# Shaping a minibinder for ribonuclease HII

Let's begin with a tyrosine. It sits on a loop of our target, ribonuclease HII from Mycoplasmatota, and the first helix of an 80-residue minibinder lies against it.

Here is the target: MNKFEQDLLKDNQPIEYLAGTDEAGRGCLAGPLVVGAVILPRDYHNPAIKDSKKLSEKKRLELYDEIINVAISYQIIVMSVKEVEDLNPKRASIVGMERAISRLSVKPDLILTDAEKIDAKFNYIAIIDGDNLSQTIGAASILAKVYRDNLMQEYHQQFPQYHFDQNKGYGTKHHLAMLKEHGYTAIHRKTYQPIKTMVAENLE

And here is the starting binder: DEEDEFEFLMEKMFLLFEDFVEWLRERGYKNYEPYDFMGPAFEYLFKNFLDPSGESEFLYAFKKMMPKEYELFLKFLKER

Computed backbone of the complex, before any changes:
């Protein structure tokens, strides 16, 4: 546990299994939403995880390998484009977190979420800015991000004009220009603008 | 790294606009989606977001492009 987690759990709760969970790809125009969940050993501490958002791709891959090797348990849940469309992005993130937690091989005593409120049946604390404060949430964030980035590299091979290997499905200026020029694909989220309007125009 | 920073700020703004859209829906404004607020000023969204005066390039563009929604957004921020 890092210092934030030690201070959070100070004195009054014997927490053996602390889980963290976070999603990647909620604001993307294309591709799935991915959720990570992880339980780390209580004596594990890696300060590099605290700054996970500012890590190079190479460093994230190194930490991904470390996390899956040291974790007591971990899960990665892929919420499909259709699931994101049917549920909405917030619901897809919450459902993904609940699935990831439920599929851990060990039942967590406490769950830390990155700012999301999940079903009250889970013993959890929602941590604002949790991926920076909790190394366990940060580790879950790395799992989700690395896994999702790999999926987007695979989609880039199928749809190279959109540069998914670089923009990871986010609405960059280039991505928006390619939507205008080439239209949307099967992996574009049809409930998101500008794709939603493009879908409606095609039905006219 | 520039792409990573853009992704991080995009996710933070998208989460903010999800909350704003829900706040709007509760008040009868039901035709908005989070991406409605991420328009052509998108590349400038992150340069001055932390400006305490609220004079960031994004807030300025938001006020000019969507003045009614901007006033609702200020009220939402006060009520958060």
């Amino acid at each position: 546990m890092n210092k934030f987690e030690q201070d959070l759990l100070k004195d009054n709760q014997p927490i053996e299994y602390l889980a963290g969970t976070d999603e990647a790809g909620r604001g993307c125009l294309a591709g799935p939403l991915v959720v990570g969940a992880v339980i780390l050993p209580r004596d594990y501490h890696n300060p590099a995880i605290k700054d996970s958002k500012k890590l190079s791709e190479k460093k994230r891959l190194e930490l991904y390998d470390e996390i899956i090797n040291v974790a007591i348990s971990y899960q990665i849940i892929v919420m499909s484009v259709k699931e994101v469309e049917d549920l909405n992005p917030k619901r897809a993130s919450i459902v993904g977190m609940e699935r990831a937690i439920s599929r851990l091989s060990v039942k967590p005593d406490l769950i830390l979420t990155d700012a999301e409120k999940i079903d009250a049946k889970f013993n959890y604390i929602a941590i604002i800015d949790g991926d920076n404060l909790s190394q366990t949430i940060g580790a879950a964030s790395i799992l989700a991000k690395v896994y999702r980035d790999n999926l987007m590299q695979e989609y880039h091979q199928q749809f190279p004009q959109y540069h998914f290997d670089q923009n990871k499905g986010y609405g960059t200026k280039h991505h928006l220009a390619m939507l205008k020029e080439h239209g949307y694909t099967a992996i574009h989220r049809k409930t998101y603008q500008p794709i939603k309007t493009m879908v409606a125009e095609n039905l006219e | 790294d520039e792409e990573d920073e853009f992704e991080f700020l995009m996710e933070k703004m998208f989460l903010l606009f999800e909350d704003f859209v829900e706040w709007l829906r509760e008040r009868g404004y039901k035709n908005y989606e989070p991406y409605d607020f991420m328009g052509p000023a998108f590349e400038y969204l992150f340069k001055n977001f932390l400006d305490p005066s609220g004079e960031s390039e994004f807030l300025y563009a938001f006020k000019k492009m969507m003045p009614k929604e901007y006033e609702l957004f200020l009220k939402f921020l006060k009520e958060r």

Every structure and every effect on binding here comes from computation, with no experiment behind it.

That tyrosine is the target's Tyr170, met by binder Glu7, Met10 and Glu11. Nearby, binder Phe14 and Tyr35 rest against target Gly27 and Tyr192. We build each mutant on the best design so far, our working design, and replacements are always in the binder.

## 1. D19Y

Asp19, in the first helix, has no lasting contact with the target. Benchmarked against the working design, D19Y ranks far lower for predicted binding. No reliable bound arrangement emerges, and the contacts don't explain why. We keep aspartate.

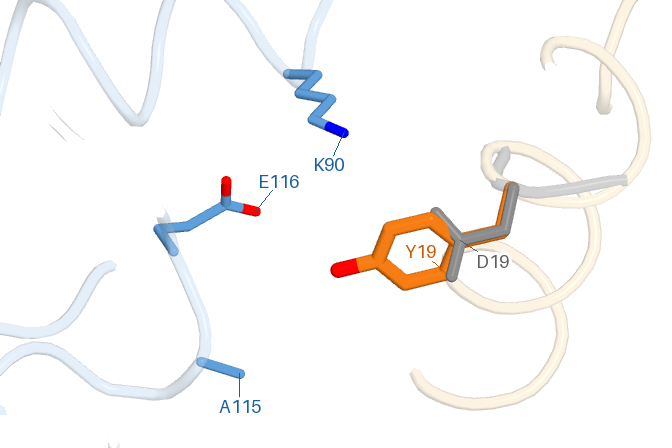
D19Y overlaid on the earlier pose, with the old side chain gray, the new one orange, and target Lys90, Ala115 and Glu116 blue. Each close-up shows one of several predicted models, with close polar atoms joined by dashes; a bond that most other predictions lack is treated as absent in the text.

## 2. E11L

Binder Glu11 hydrogen-bonds to the target's Gly27 backbone and to Tyr170, which it also leans against. With E11L, predicted affinity falls sharply. The binder cannot be placed with confidence, plausibly because leucine can make neither hydrogen bond. Glutamate stays.

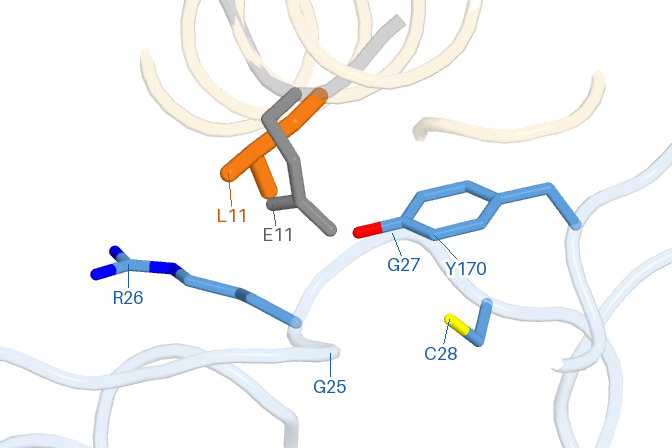
E11L overlaid on the earlier pose, beside target Arg26, Gly27 and Tyr170.

## 3. E43K

Now we reverse the charge of Glu43, a second-helix residue with no regular partner on the target. The predicted outcome for engagement is no change. Lysine finds no partner either, which probably explains the tolerance, although binder Tyr35 loses its hydrogen bond to target Gly27 and its contact with Leu29. We leave E43K behind.

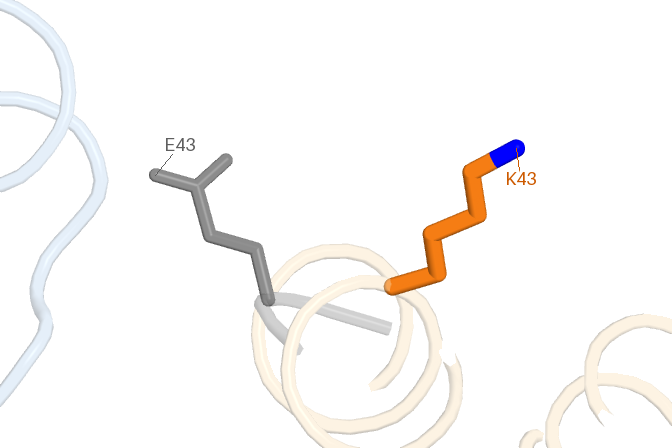
E43K, with the old binder overlaid on the new pose and no target residue near enough to draw.

## 4. E3Q

Early in the first helix, Glu3 rests against target Gln166. Set against the working design, E3Q ranks higher for predicted binding. Glutamine hydrogen-bonds to the backbone of target Gln166 and Asn167 and nestles against Asn167, while binder Phe6 gains contact with Tyr170. Why? An amide can donate hydrogen bonds to backbone carbonyls, which a carboxylate cannot, and that is the likely advantage. We carry E3Q forward.

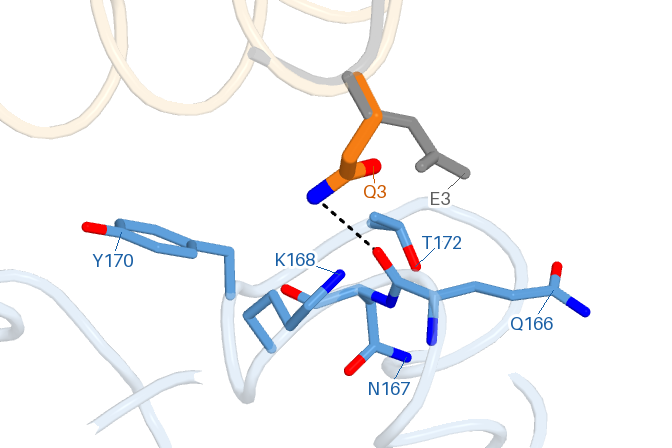
E3Q beside target Gln166, Asn167 and Tyr170.

## 5. F46Y

Phe46, in the second helix, lies across target Thr172, Lys173 and Leu176. F46Y adds a hydroxyl, and modelled affinity roughly matches the working design's. Tyrosine holds none of those contacts steadily, so that packing may contribute little. We stay with phenylalanine.

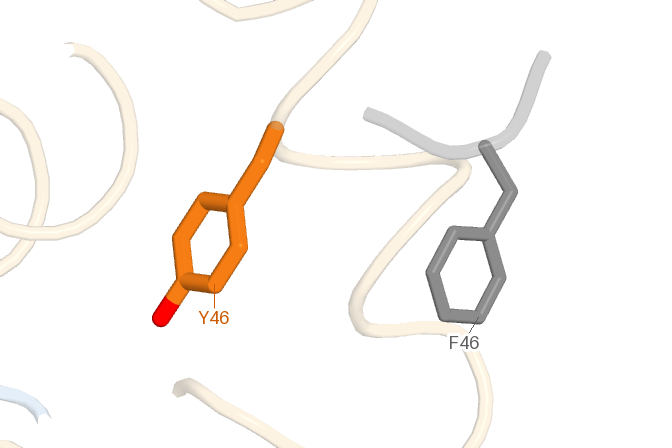
F46Y, with the old binder overlaid on the new pose and no target residue within drawing range.

## 6. D4P/E18N/E33L

In the first helix, Asp4 and Glu18 form salt bridges with target Arg60 and Arg26, respectively. Glu33, in a binder loop, just grazes target Asn88. The predicted outcome of replacing all three is a large loss. No trustworthy complex results. Proline may disturb the helix, and both salt bridges lose their acid, but we can't single out a cause. None is kept.

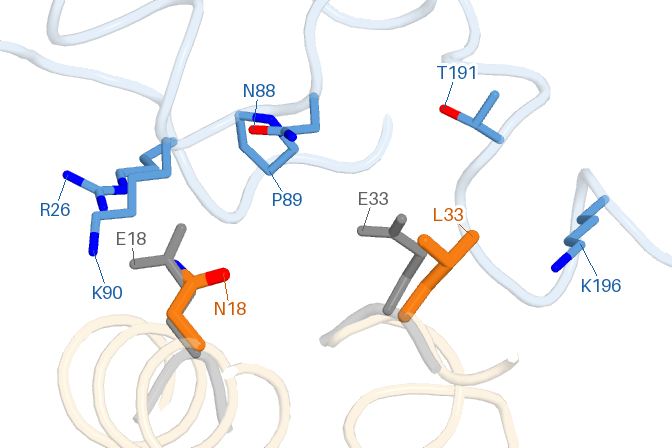
E18N and E33L overlaid on the earlier pose, near target Arg26, Asn88 and Lys196.

## 7. E11F

Back to binder Glu11, which now hydrogen-bonds to the backbone of target Arg26 as well as to Gly27 and Tyr170. Compared with the working design, E11F ranks far lower for predicted binding. Its placement is uncertain. An aromatic ring apparently substitutes for those polar bonds no better than leucine does, so we keep glutamate.

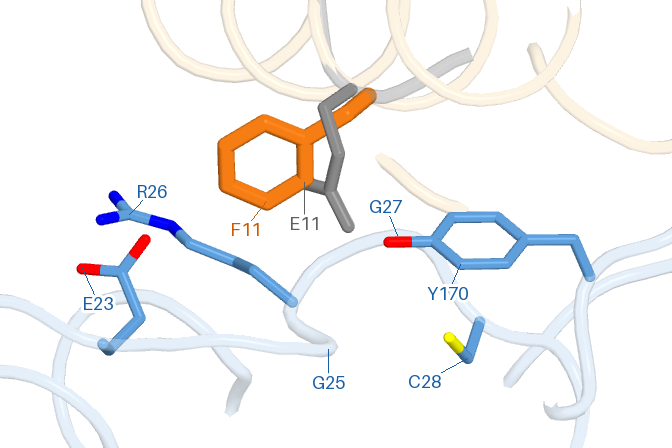
E11F overlaid on the earlier pose, among target Glu23, Arg26, Gly27 and Tyr170.

## 8. E33I

Here we change only loop residue Glu33, with its glancing contact on target Asn88. With E33I, computed affinity drops steeply. There is no dependable pose, and so faint an original contact hardly explains that. Perhaps this loop needs a polar residue, or dislikes branching close to its backbone. We drop the mutant.

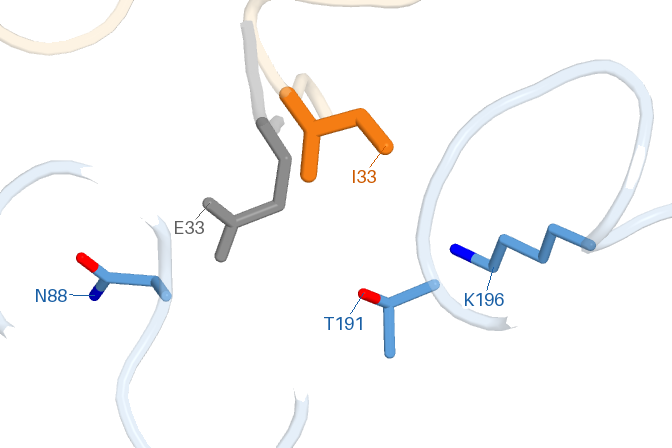
E33I near target Asn88, Thr191 and Lys196.

## 9. D4E/G39L/F49D

Binder Asp4 pairs with target Arg60, while Gly39 in the second helix and Phe49 in a loop have no persistent contacts. The predicted outcome of these three replacements is a large improvement.

Glu4 retains the salt bridge, Asp49 brushes target Lys173, and Leu39 settles against target Leu176, Gln193 and Pro194. Elsewhere, binder Asp36 trades a salt bridge with target Lys196 for a hydrogen bond to Gln193, and binder Phe42 leaves Leu176. Leucine is a tempting explanation, since it adds nonpolar contact and suits a helix better than glycine, but no mutant isolates it. All three enter the working design.

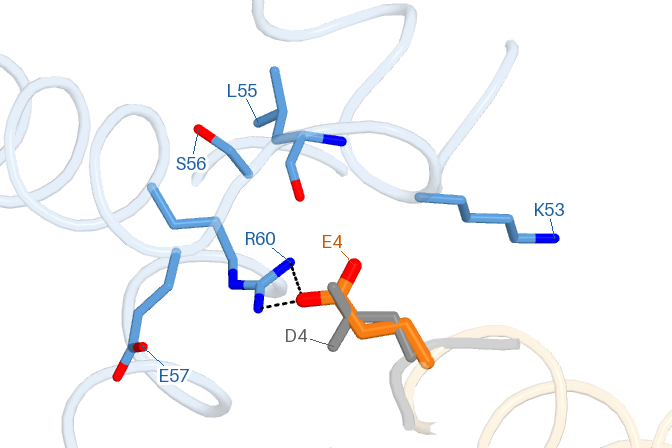
D4E beside target Lys53, Glu57 and Arg60.

## 10. F8E

Phe8, in the first helix, leans on target Lys53. Benchmarked against the working design, F8E ranks about equally for predicted binding. You might expect a salt bridge, but glutamate scarcely reaches the lysine, and binder Asp36 loses its bond to target Gln193. The ring seems dispensable, though with nothing gained we keep it.

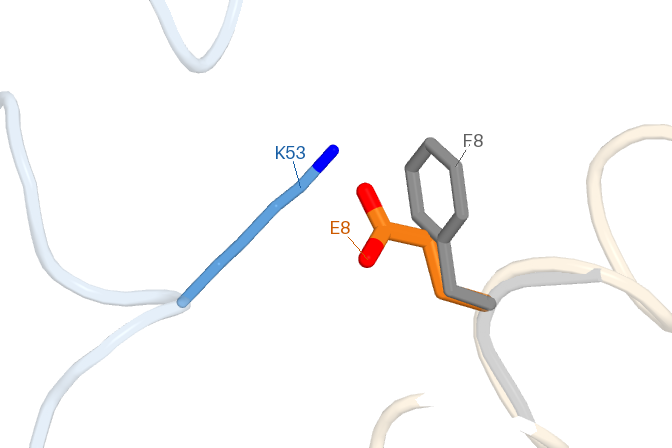
F8E beside target Lys53.

## 11. E33Q

In the current working design, Glu33 lies against target Tyr192 and hydrogen-bonds to the Gln193 backbone. With E33Q, expected affinity stays about level. Glutamine preserves those contacts, adds a bond to the target's Thr191 backbone and rests on Gln193, while binder Asp36 loses its bond there. Polarity may matter more than charge, although the isoleucine comparison comes from an earlier design. Glu33 stays.

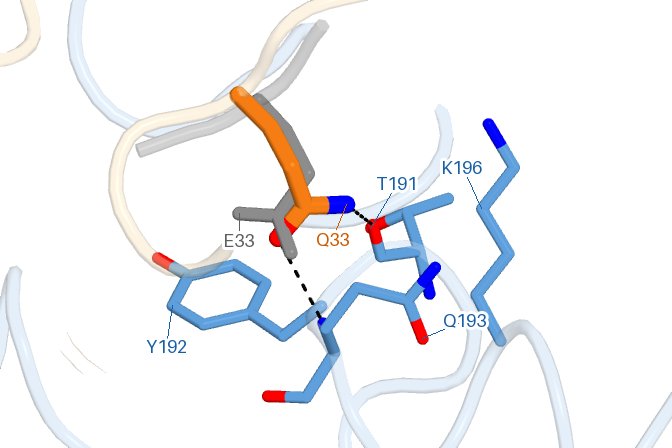
E33Q with target Thr191, Tyr192 and Gln193.

## 12. F8Y

We return to binder Phe8, against target Lys53, and give it a hydroxyl. The computed outcome of F8Y for engagement is essentially no change. Tyrosine lies on the same lysine, and its hydroxyl seems to add nothing. We don't adopt it.

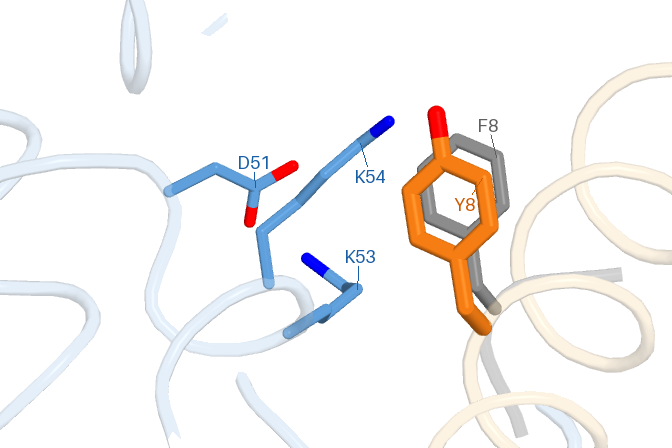
F8Y near target Asp51, Lys53 and Lys54.

## 13. E7R/E11W/Y35W

Binder Glu7 forms a salt bridge with target Lys145 and touches Tyr170. Glu11 holds its hydrogen bonds despite the like charge of target Glu23 nearby. Tyr35, in the second helix, bonds to the target's Gly27 backbone and contacts Leu29, Tyr192 and Gln193. Against the working design, this triple mutant ranks far lower for predicted binding.

Arg7 gains a bond to the target's Gln166 backbone but puts positive charge beside Lys145. Trp11 abandons the hydrogen-bond network for target Lys53, and Trp35 keeps its packing but loses its bond. Other contacts shift too, including a new salt bridge from binder Asp19 to target Lys90. Repulsion and lost hydrogen bonds probably outweigh the gains, though we can't apportion blame. We keep none of the three.

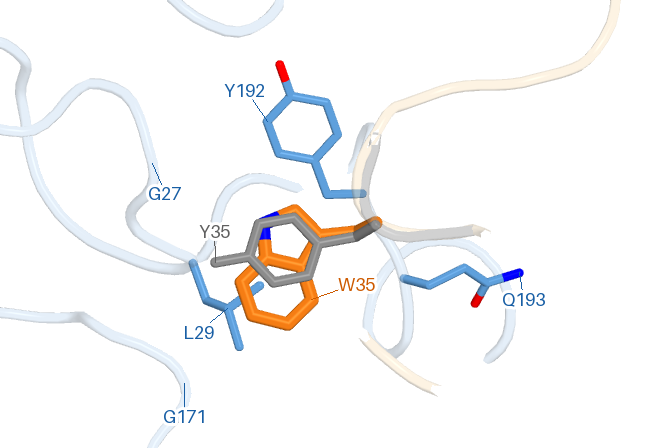
Y35W among target Gly27, Leu29, Tyr192 and Gln193.

## 14. F46E

Binder Phe46 still covers target Thr172, Lys173 and Leu176. With F46E, predicted affinity decreases. Glutamate touches only Lys173, forming a salt bridge, and binder Asp36 loses its bond to target Gln193. Since tyrosine sheds the packing without penalty, the cost may lie in the charge, perhaps in stripping water from it. Phenylalanine stays.

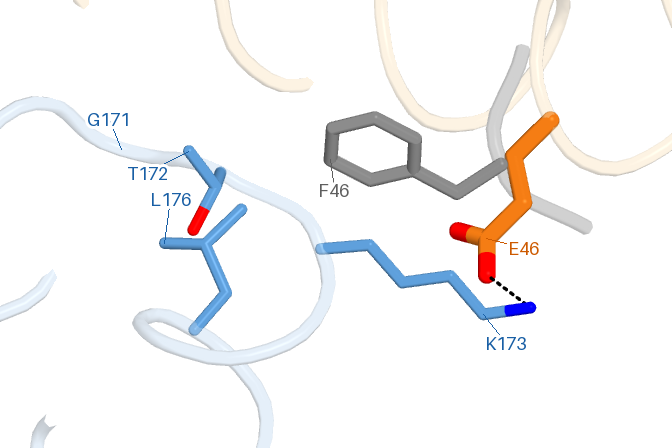
F46E beside target Thr172, Lys173 and Leu176.

## 15. F42L

Phe42, in the second helix, by now has no stable target contact. The predicted outcome of F42L for engagement is an improvement. Leucine only skims target Gly171, so direct contacts explain little; a smaller side chain may simply fit better near binder Leu39. We carry F42L forward.

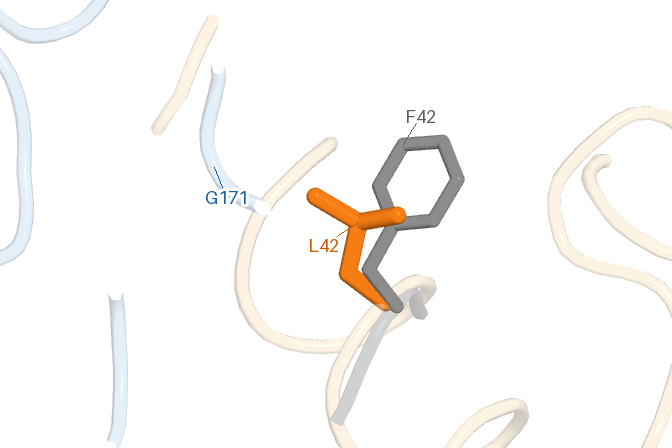
F42L beside target Gly171.

## 16. F46N

Next, asparagine replaces binder Phe46 over target Thr172, Lys173 and Leu176. Compared with the working design, F46N ranks about equally for predicted binding. Only the Lys173 contact survives, supporting the idea that a neutral side chain is tolerated here even without a ring. The working design is unchanged.

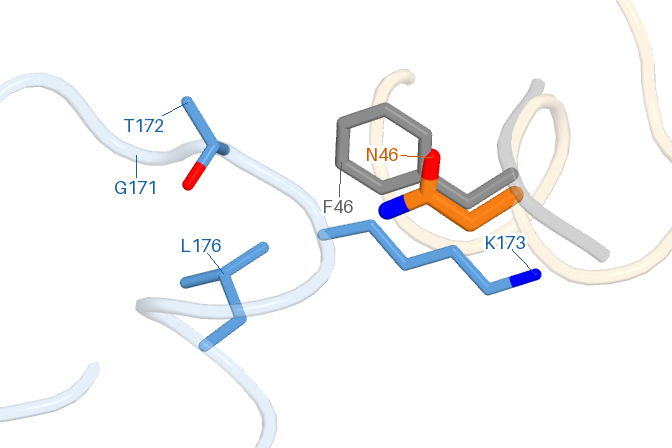
F46N near target Thr172, Lys173 and Leu176.

## 17. F8Y

With Leu42 in place, binder Phe8 still rests on target Lys53. Make F8Y here, and modelled affinity about matches the working design's. The lysine contact persists, suggesting that either ring serves. We retain Phe8.

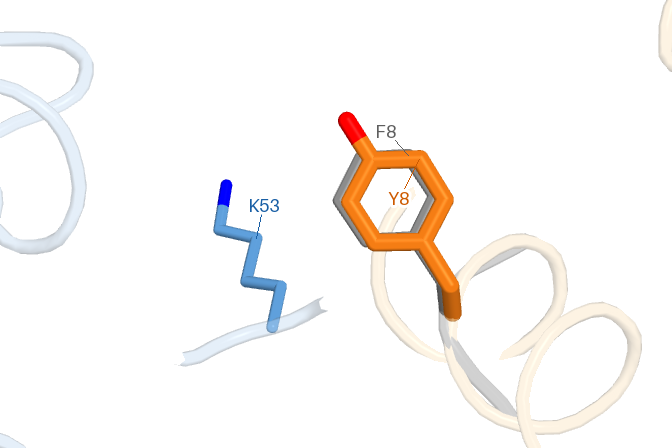
F8Y beside target Lys53.

## 18. E4A

Alanine now replaces binder Glu4, the salt-bridge partner of target Arg60. The predicted outcome for engagement is no appreciable change. Alanine makes no sustained contact, so the bridge appears to be worth little, as is common where water competes for charges. Glu4 stays.

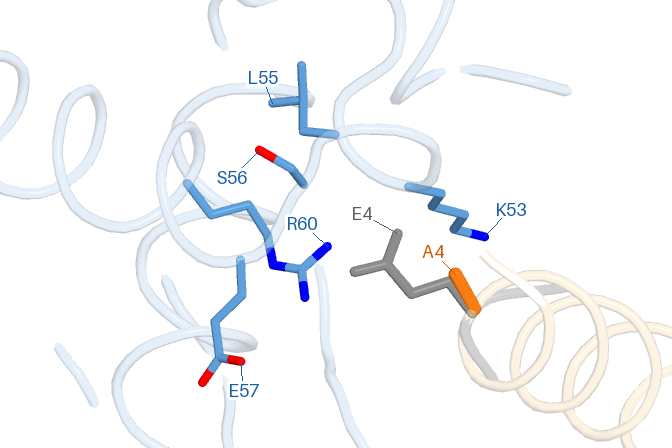
E4A near target Lys53, Glu57 and Arg60.

## What this target asks of a binder

Our best design overall carries E3Q/D4E/G39L/F42L/F49D and ranks far above the start for predicted binding, with a confidently modelled interface.

Here is its sequence: DEQEEFEFLMEKMFLLFEDFVEWLRERGYKNYEPYDFMLPALEYLFKNDLDPSGESEFLYAFKKMMPKEYELFLKFLKER

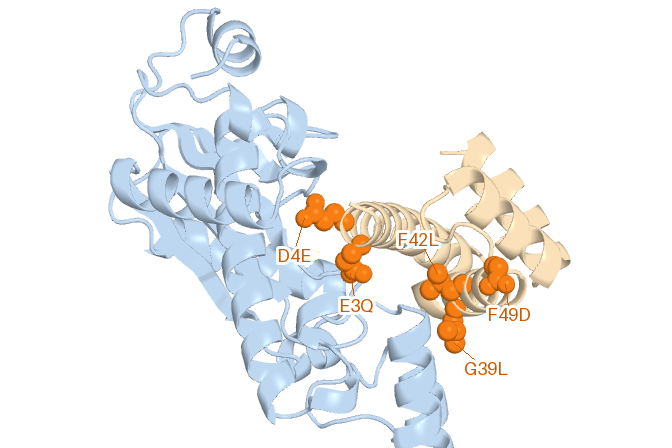
The final complex, with the target pale blue, the binder pale orange, and side chains that differ from the start as orange spheres.

So what do the predictions favor? First, glutamate at binder position 11, bonding to target Tyr170 and the Arg26 and Gly27 backbone. Around it, binder Glu7 and Glu18 pair with target Lys145 and Arg26, while binder Phe14 and Tyr35 supply aromatic packing, though none of those four is tested alone.

They also favor a hydrogen-bonding amide at position 3, leucine over phenylalanine at 42, and a polar side chain at 33. Leucine at 39, against target Leu176 and Pro194, is favored as part of a set with Glu4 and Asp49. Positions 4, 8 and 46 allow some latitude.

And they advise against hydrophobic replacements at 11 or 33, tyrosine in place of Asp19, glutamate at 46 and, more tentatively, a positive charge facing target Lys145.